# Interface edits in a nanobody designed against a helix-turn-helix regulator

The target was a helix-turn-helix transcriptional regulator from Bacillota, or possibly one domain of it. The site was largely helical and mixed hydrophobic side chains with charged ones. All structures and binding effects described here were computed, and none was measured.

Target sequence: MLHSCFPERLKSLRQEKNMLQQDLAEHLKVSKSTISGWEVGRNQPNYDTLIELSIFFGVSVDYLIGRRNY

Starting nanobody (VHH, 126 residues): QVQLQESGGGLVQAGGSLRLSCAASGGTKFIFAMAWFRQAPGKAREFAAGITGNGAITDYEDSVKGRFTISRDNAKNTMYLQMNSLKPEDTAVYYCAAKVTAKLEGLFEEEKMDYWGKGTQVTVSS

Predicted structure:
């Protein structure tokens, strides 16, 4: 099961950059509630958004979804 | 406020090479993508090459594919365009552009670019 890693990894990456959820939402052109839902596991980003997050944070999509630890 | 400074333009004979640089400064914003656009005399400005901030996605206009190579040095916050096998048709003002919105939609579209450099002239003589 790979799905449980994304919420925690997203939150950690955002916090490492000292970003509020609103700050990240502005960069991705989504609502703050969308970020919140991702970080608590209520919703999942689509494939394009996973790629956008990987570019933004400088990590692999595999890291985001739990296939890699780096 | 992101500021973009191009360098490396000049005059070169056909078949020659040039390397353009675009240094980004002045901002705390993450640059999601950067691109080179060029405007030949009497023509509209057109996309030449683009690269994402992590270097993972690159794209080229068909007429430059195989001759131009885009790259990025994140430590220096600088984008490069290596231009080989230059032709007179490559004569143009080359502009550096940057996108800070983290969206793949319109990734290298001119109207989606948030910041622009002043341009550097490249002239290829026959």
């Amino acid at each position: 099961m790979l799905h449980s890693c994304f919420p925690e990894r997203l939150k950690s990456l955002r916090q490492e950059k000292n970003m509020l959820q609103q700050d990240l939402a502005e960069h991705l052109k989504v609502s703050k509630s969308t970020i919140s839902g991702w970080e608590v596991g209520r919703n999942q980003p689509n494939y394009d958004t996973l790629i956008e997050l990987s570019i933004f944070f400088g990590v692999s999509v595999d890291y985001l979804i739990g296939r890699r630890n780096y | 406020q992101v500021q973009l400074q191009e360098s490396g333009g000049g005059l070169v004979q056909a078949g020659g090479s040039l390397r353009l640089s675009c240094a980004a400064s002045g901002g705390t914003k993450f640059i999601f993508a950067m691109a080179w656009f060029r405007q030949a005399p009497g023509k509209a400005r057109e996309f030449a090459a683009g690269i994402t901030g992590n270097g993972a996605i690159t794209d080229y206009e068909d007429s430059v594919k195989g001759r131009f190579t885009i790259s990025r040095d994140n430590a220096k916050n600088t984008m490069y365009l290596q231009m080989n096998s230059l032709k007179p048709e490559d004569t143009a003002v080359y502009y550096c552009a940057a996108k800070v919105t983290a969206k793949l939609e319109g990734l290298f579209e001119e109207e989606k670019m948030d910041y622009w450099g002043k341009g550097t002239q490249v002239t290829v003589s026959s």

Residues are numbered sequentially along each chain, without an antibody numbering scheme. A script chose the edits, and each candidate was built on and compared with the parent, the best design up to that point. Edited positions always belong to the binder, whose binding loops are CDR1, CDR2 and CDR3.

## CDR3 against the target helices

The first edit was A to L at position 102 in CDR3, where alanine made only a backbone-to-backbone hydrogen bond with target H27. The edit raised predicted affinity, and this candidate became the parent. L102 kept the bond and lay against target H27, L28 and F56, suggesting that it covered hydrophobic surface beyond the reach of alanine. Among other shifts, binder F30 moved from target F56 to M19 and D23, and binder K103 stopped packing against target L28 and E52.

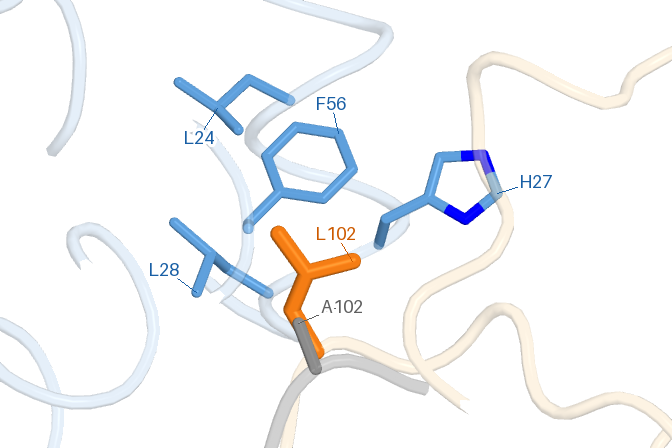
A to L at position 102, with the old side chain in gray, the new one in orange and target L24, H27, L28 and F56 in blue. Each close-up shows one of several predicted models, with close polar atoms joined by dashes; the text goes by what most predictions agree on, which may be fewer bonds.

Next came L to Q at position 104, where leucine rested on target I51, E52 and I55 and hydrogen-bonded to E52 through its backbone. With this edit, the binder was predicted to hold the target far less firmly. No reliable bound arrangement emerged, perhaps because a polar amide was a poor substitute for leucine beside the target's isoleucines.

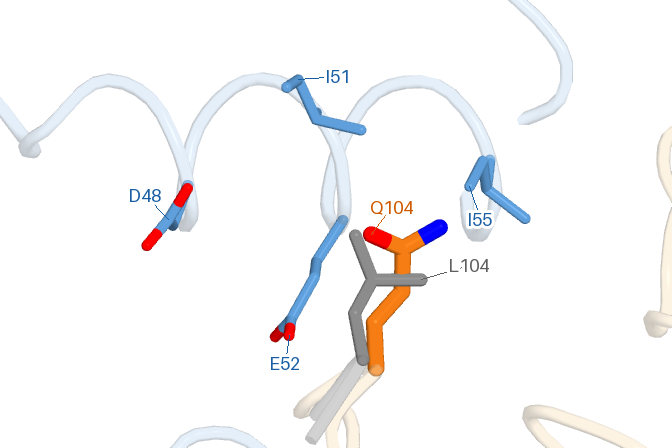
L to Q at position 104, beside target D48, I51, E52 and I55.

L to H at position 104 replaced the same leucine over target I51, E52 and I55. Modelled binding was far worse than that of the parent. The binder's placement was again uncertain, and a polar ring may have been similarly ill suited to this patch.

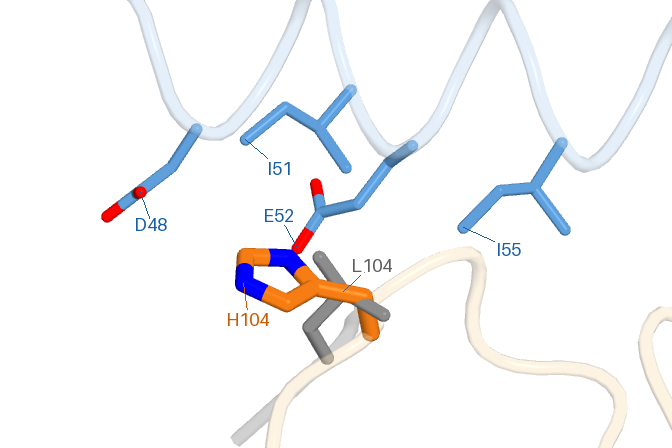
L to H at position 104, with target D48, I51, E52 and I55.

L to Y at position 104 put a larger ring in place of that leucine. The swap was expected to leave a much weaker binder. Y104 kept the backbone bond and added a hydrogen bond to target D48, but both it and binder N54 lost contact with target I55. The new bond apparently could not make up for the lost hydrophobic packing.

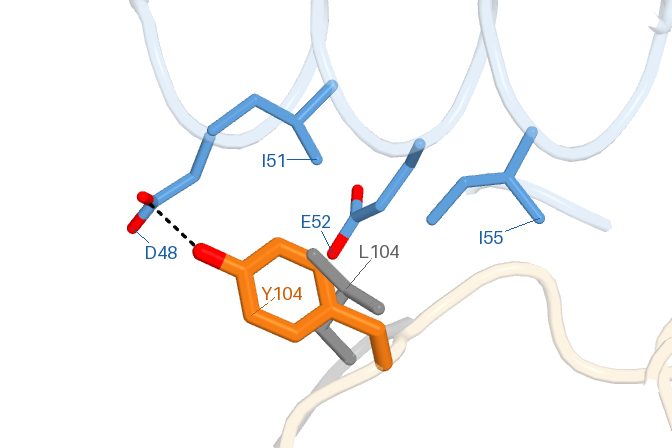
L to Y at position 104, near target D48, I51, E52 and I55.

## CDR1 and CDR3 around target H27

In CDR1, F to Q at position 30 replaced a ring that lay across target M19, D23 and H27. The edit sharply lowered predicted affinity. The complex could not be modelled with confidence, but glutamine probably lacked the broad nonpolar face that suits methionine and histidine neighbours.

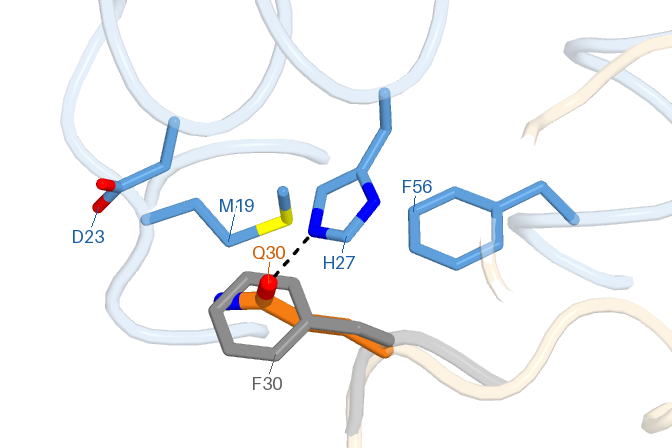
F to Q at position 30, with target M19, D23, H27 and F56.

One candidate combined K to R at position 99, T to V at position 101 and D to N at position 114, all in CDR3. T101 leaned on target K29, while K99 and D114 had no persistent target contact. With these edits, the modelled binder held the target more firmly, and all three were carried forward. V101 still met target K29, and R99 and N114 still made no lasting contact. Valine may have suited the lysine's hydrocarbon stem, but the contacts did not explain the gain, and no single edit could be credited.

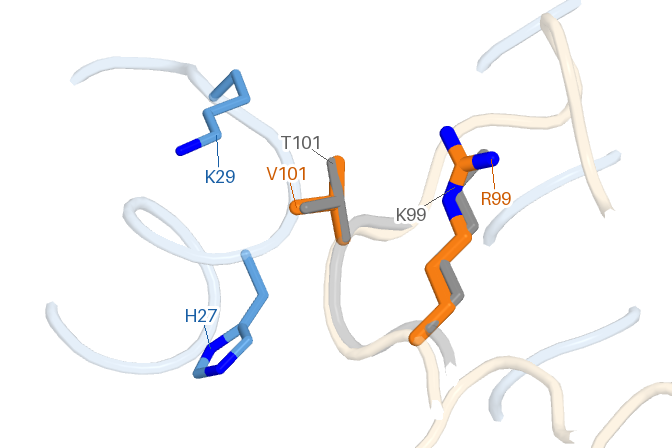
T to V at position 101 and K to R at position 99, with target H27 and K29.

Another combined F to M at position 32, V to Y at position 100 and V to Q at position 101. In the parent, F32 touched target E52, I55 and F56, V100 touched target H27, and V101 touched target K29. Computed binding was far worse than the parent's. No dependable pose was found. Loss of the ring at 32, crowding at 100 or added polarity at 101 could each have contributed.

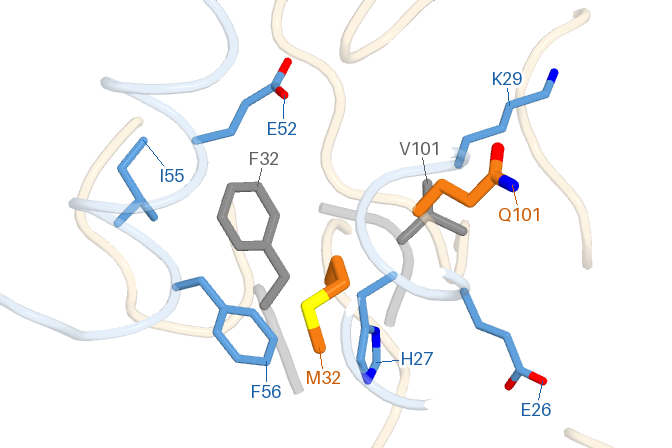
F to M at position 32 and V to Q at position 101, with target E26, H27, K29, E52, I55 and F56.

## CDR3 near target L28

L to Y at position 102 enlarged the side chain seated against target H27, L28 and F56. The swap left a weaker predicted binder. Y102 retained these contacts and the backbone bond and also reached target L24, so the cost may have come from fitting a bulky, hydroxyl-bearing ring into a mostly nonpolar space.

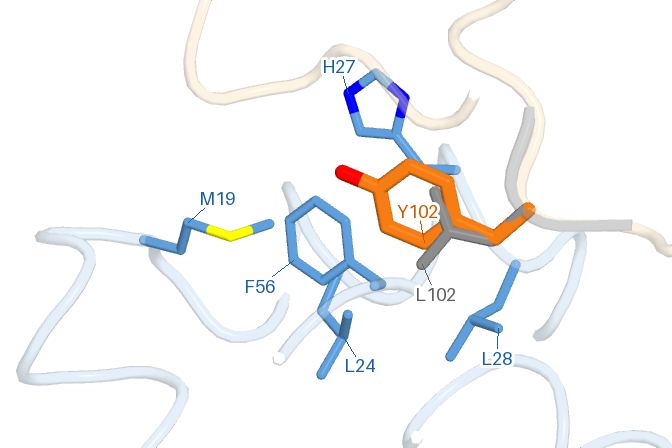
L to Y at position 102, among target M19, L24, H27, L28 and F56.

L to I at position 102 changed only the branching of the side chain facing target H27, L28 and F56. The edit raised computed affinity and passed into the parent. I102 preserved leucine's contacts and added target E52, which binder F32 ceased to touch. Branching closer to the backbone may have fitted the site better or steadied the loop.

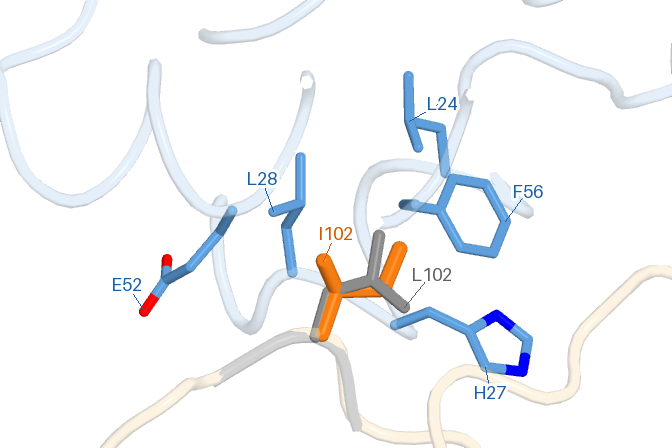
L to I at position 102, among target L24, H27, L28, E52 and F56.

K to R at position 103 replaced a lysine that hydrogen-bonded to the backbone of target L28. With arginine, the binder was predicted to hold the target less firmly. R103 kept that bond and formed a salt bridge with target E52, so the contacts offered no clear reason for the decline.

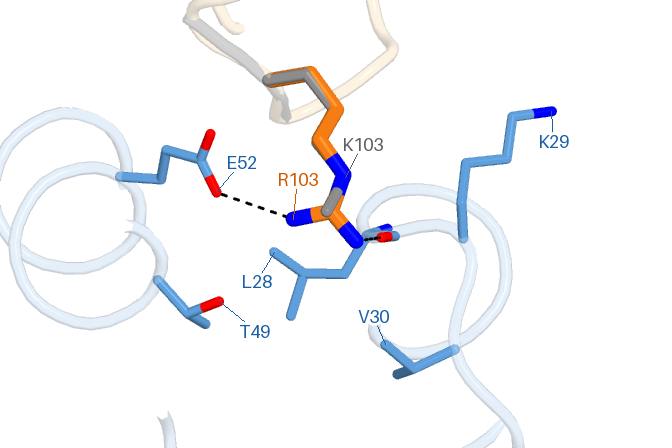
K to R at position 103, with target L28, K29, V30, T49 and E52.

## CDR1 and CDR2 near target I55 and F56

I to L at position 31 altered a CDR1 residue that only grazed target F56. Predicted binding fell far below that of the parent. L31 was just as peripheral, but the backbone of binder K29 lost its hydrogen bond to target K17. Isoleucine may therefore have mattered by supporting the shape of CDR1.

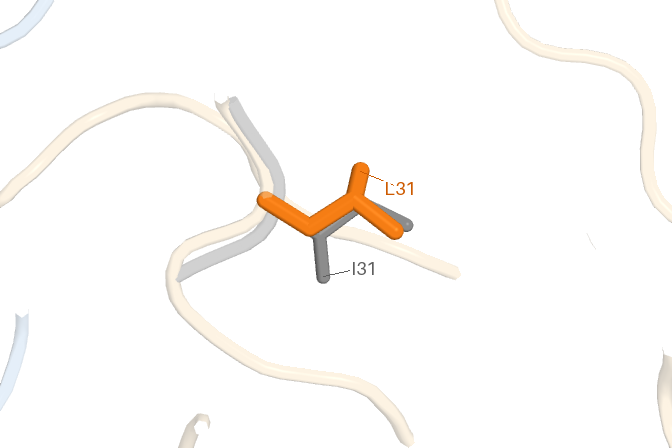
I to L at position 31, with no target residue near enough to be drawn.

The next candidate carried F to L at position 30, I to L at position 31 and T to V at position 52. F30 had covered target M19, D23 and H27, I31 had brushed target F56, and T52 in CDR2 had rested on target I55. These swaps gave a much weaker binder in the model. L30 lost target D23, while L31 and V52 kept their predecessors' contacts. Binder K29 lost a hydrogen bond to the backbone of target N18, and binder K103 gained a salt bridge with target E52. The edit at 31 had been very costly alone, so the effects of the other two remained unclear.

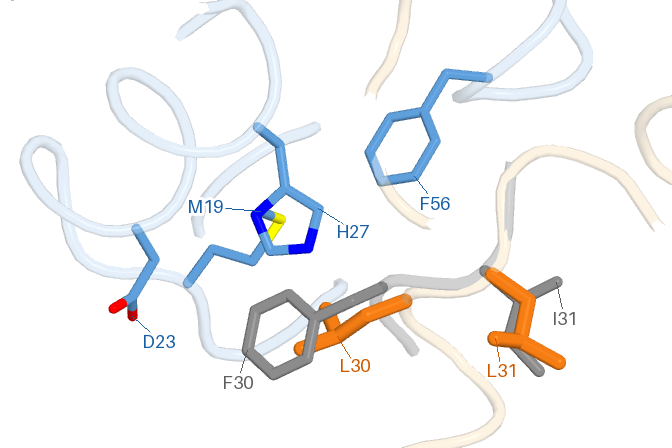
F to L at position 30 and I to L at position 31, with target M19, D23, H27 and F56.

N to Y at position 54 replaced a CDR2 asparagine that touched target I55 and G58 and hydrogen-bonded to the I55 backbone. The edit left predicted affinity about unchanged, and the parent was retained. Y54 lay against target F56, F57 and G58 instead, and binder K29 lost its backbone bond to target K17. The new packing may have roughly offset the lost hydrogen bonding.

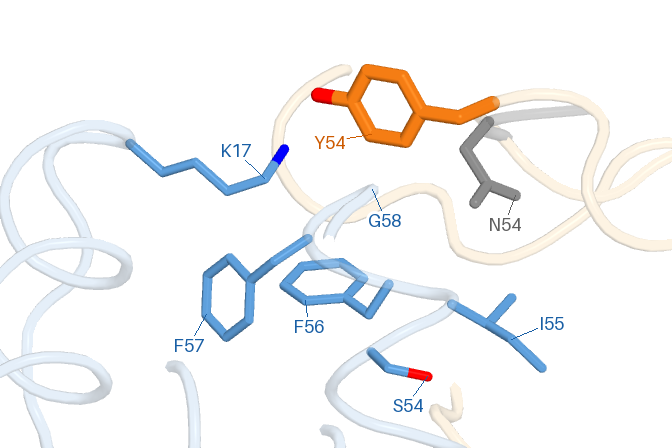
N to Y at position 54, with target K17, S54, I55, F56, F57 and G58.

## CDR3 beside target E52

L to Q at position 104 was tried again in the current parent, where leucine contacted target E52 and I55. With glutamine, the binder was expected to hold the target far less firmly. This time a pose was obtained, in which Q104 kept its packing and backbone bond with target E52 but lost I55. As with tyrosine, this pointed to the value of nonpolar contact with target I55.

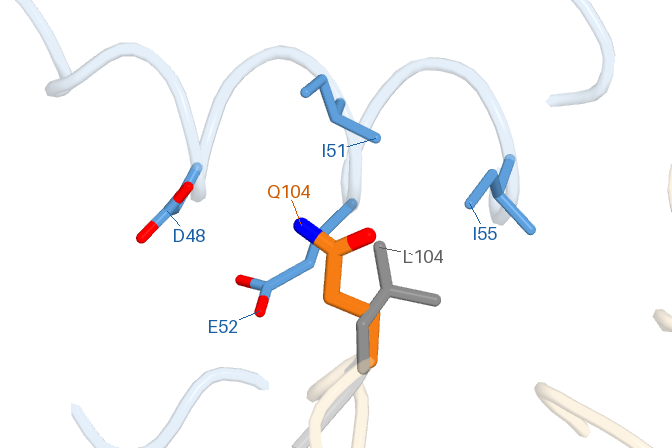
L to Q at position 104, alongside target D48, I51, E52 and I55.

V to I at position 100, V to H at position 101 and I to V at position 102 were made together. The valines had touched target H27 and K29, respectively, and I102 had met target H27, L28, E52 and F56. Modelled binding was much poorer than the parent's. Each position kept its partners, and new hydrogen bonds joined the I100 backbone to target H27 and binder K29 to the target K17 backbone, while binder F30 lost target D23. The smaller V102 may have packed more loosely, but the contacts did not single out a cause.

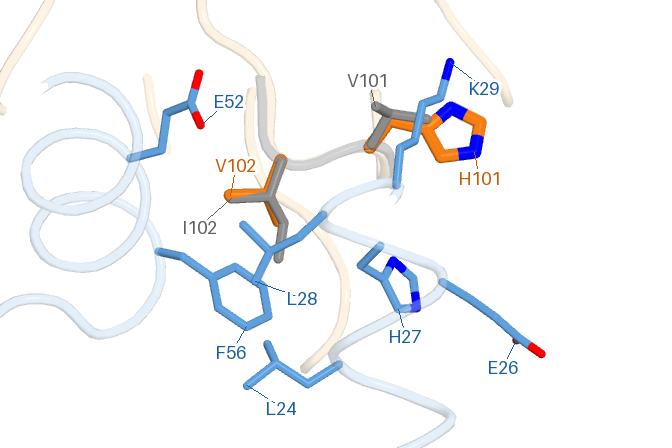
I to V at position 102 and V to H at position 101, with target residues including H27, L28, K29, E52 and F56.

I to M at position 102 put an unbranched chain in place of the isoleucine against target H27, L28, E52 and F56. The swap left a far weaker predicted binder. M102 extended to target L24 and L53 and gave up E52, which binder F32 and K103 now engaged. Binder K29 lost its backbone bond to target K17. As with tyrosine here, longer reach did not help, possibly because it disturbed the seating of the loops.

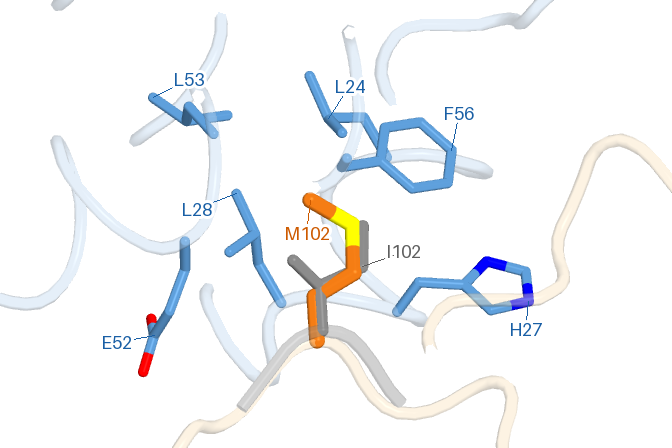
I to M at position 102, among target L24, H27, L28, E52, L53 and F56.

L to P at position 104 replaced the leucine that touched target E52 and I55 and bonded to E52 through its backbone. The edit greatly lowered computed affinity. No trustworthy complex resulted. Proline lacks a backbone amide hydrogen and restricts loop geometry, so it plausibly disrupted both the bond and the packing.

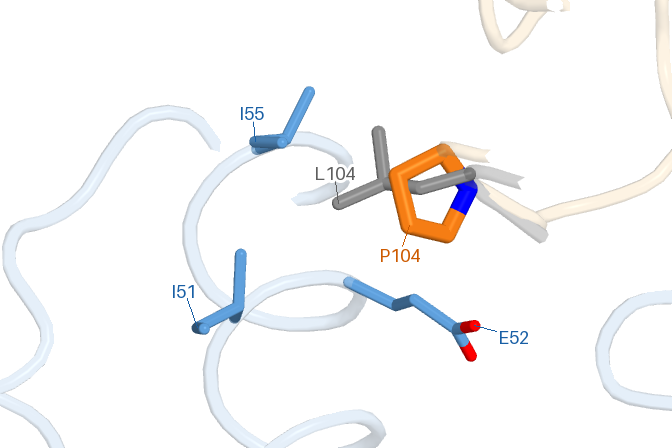
L to P at position 104, beside target I51, E52 and I55.

## The side chains surrounding target I55

F to V at position 32, T to A at position 52 and I to Y at position 57 jointly changed residues that all lay against target I55, with F32 also touching target F56. With these edits, the modelled binder held the target much less firmly. V32 retained only target F56, A52 scarcely reached target I55, and Y57 made no consistent contact, although binder K103 gained a salt bridge with target E52. Uncovering target I55 was a likely cause, but the loss could not be divided among the edits.

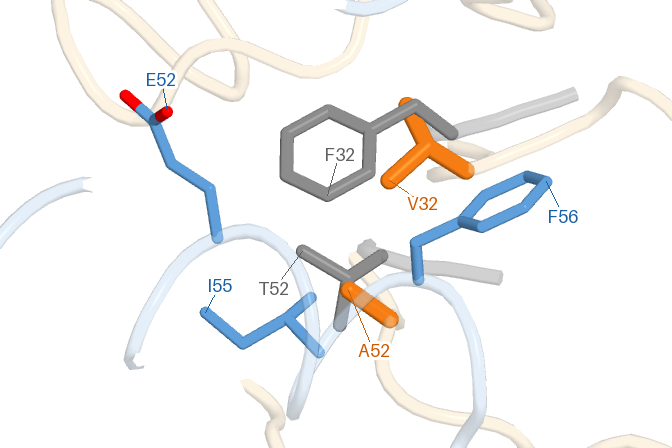
F to V at position 32 and T to A at position 52, with target E52, I55 and F56.

T to P at position 52 changed only the threonine resting on target I55. Predicted binding was worse than that of the parent. P52 made only marginal contact with that isoleucine, suggesting looser packing or an altered CDR2 backbone.

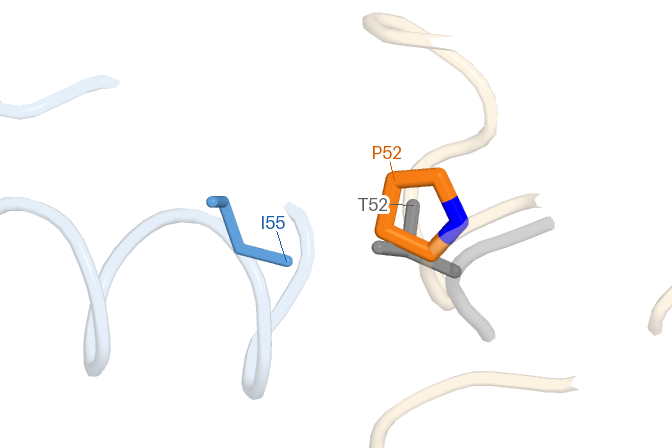
T to P at position 52, next to target I55.

## The assembled interface

The best design was the candidate that introduced I102, and its computed binding was far better than that of the starting nanobody, with a confidently predicted interface. Relative to the start, it carried K to R at position 99, T to V at position 101, A to I at position 102 and D to N at position 114.

Final sequence: QVQLQESGGGLVQAGGSLRLSCAASGGTKFIFAMAWFRQAPGKAREFAAGITGNGAITDYEDSVKGRFTISRDNAKNTMYLQMNSLKPEDTAVYYCAARVVIKLEGLFEEEKMNYWGKGTQVTVSS

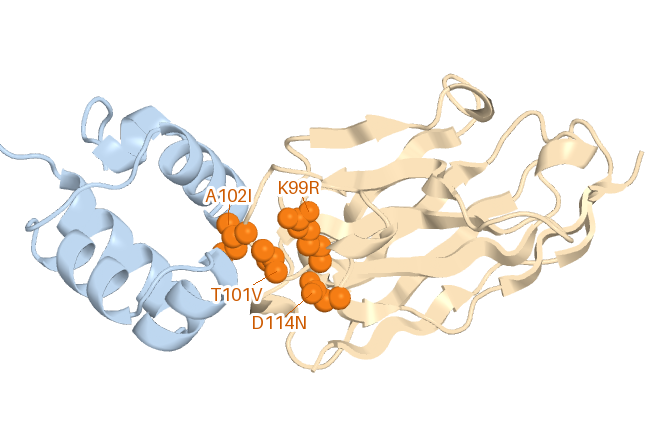
The final complex, with the target in pale blue, the binder in pale orange and side chains that differ from the start as orange spheres.

The predictions favored closely fitted hydrophobic cover over target H27, L28, I55 and F56, supported by hydrogen bonds from the CDR3 backbone to target H27 and E52. Binder position 102 did best with a medium-sized branched side chain, isoleucine ahead of leucine, and position 104 with a leucine reaching target I55. In CDR1, they favored keeping F30 and I31. F32 and I57, which helped cover target I55, were changed only in combinations, as were the accepted R99, V101 and N114. Threonine was preferred to proline at binder position 52 and lysine to arginine at 103, while position 54 accepted asparagine or tyrosine.

The predictions disfavored polar or aromatic replacements at 104, glutamine at 30, leucine at 31, tyrosine or methionine at 102, and proline at 52 or 104. An added hydrogen bond or salt bridge did not rescue predicted binding in candidates that were much weakened and had lost packing against target I55.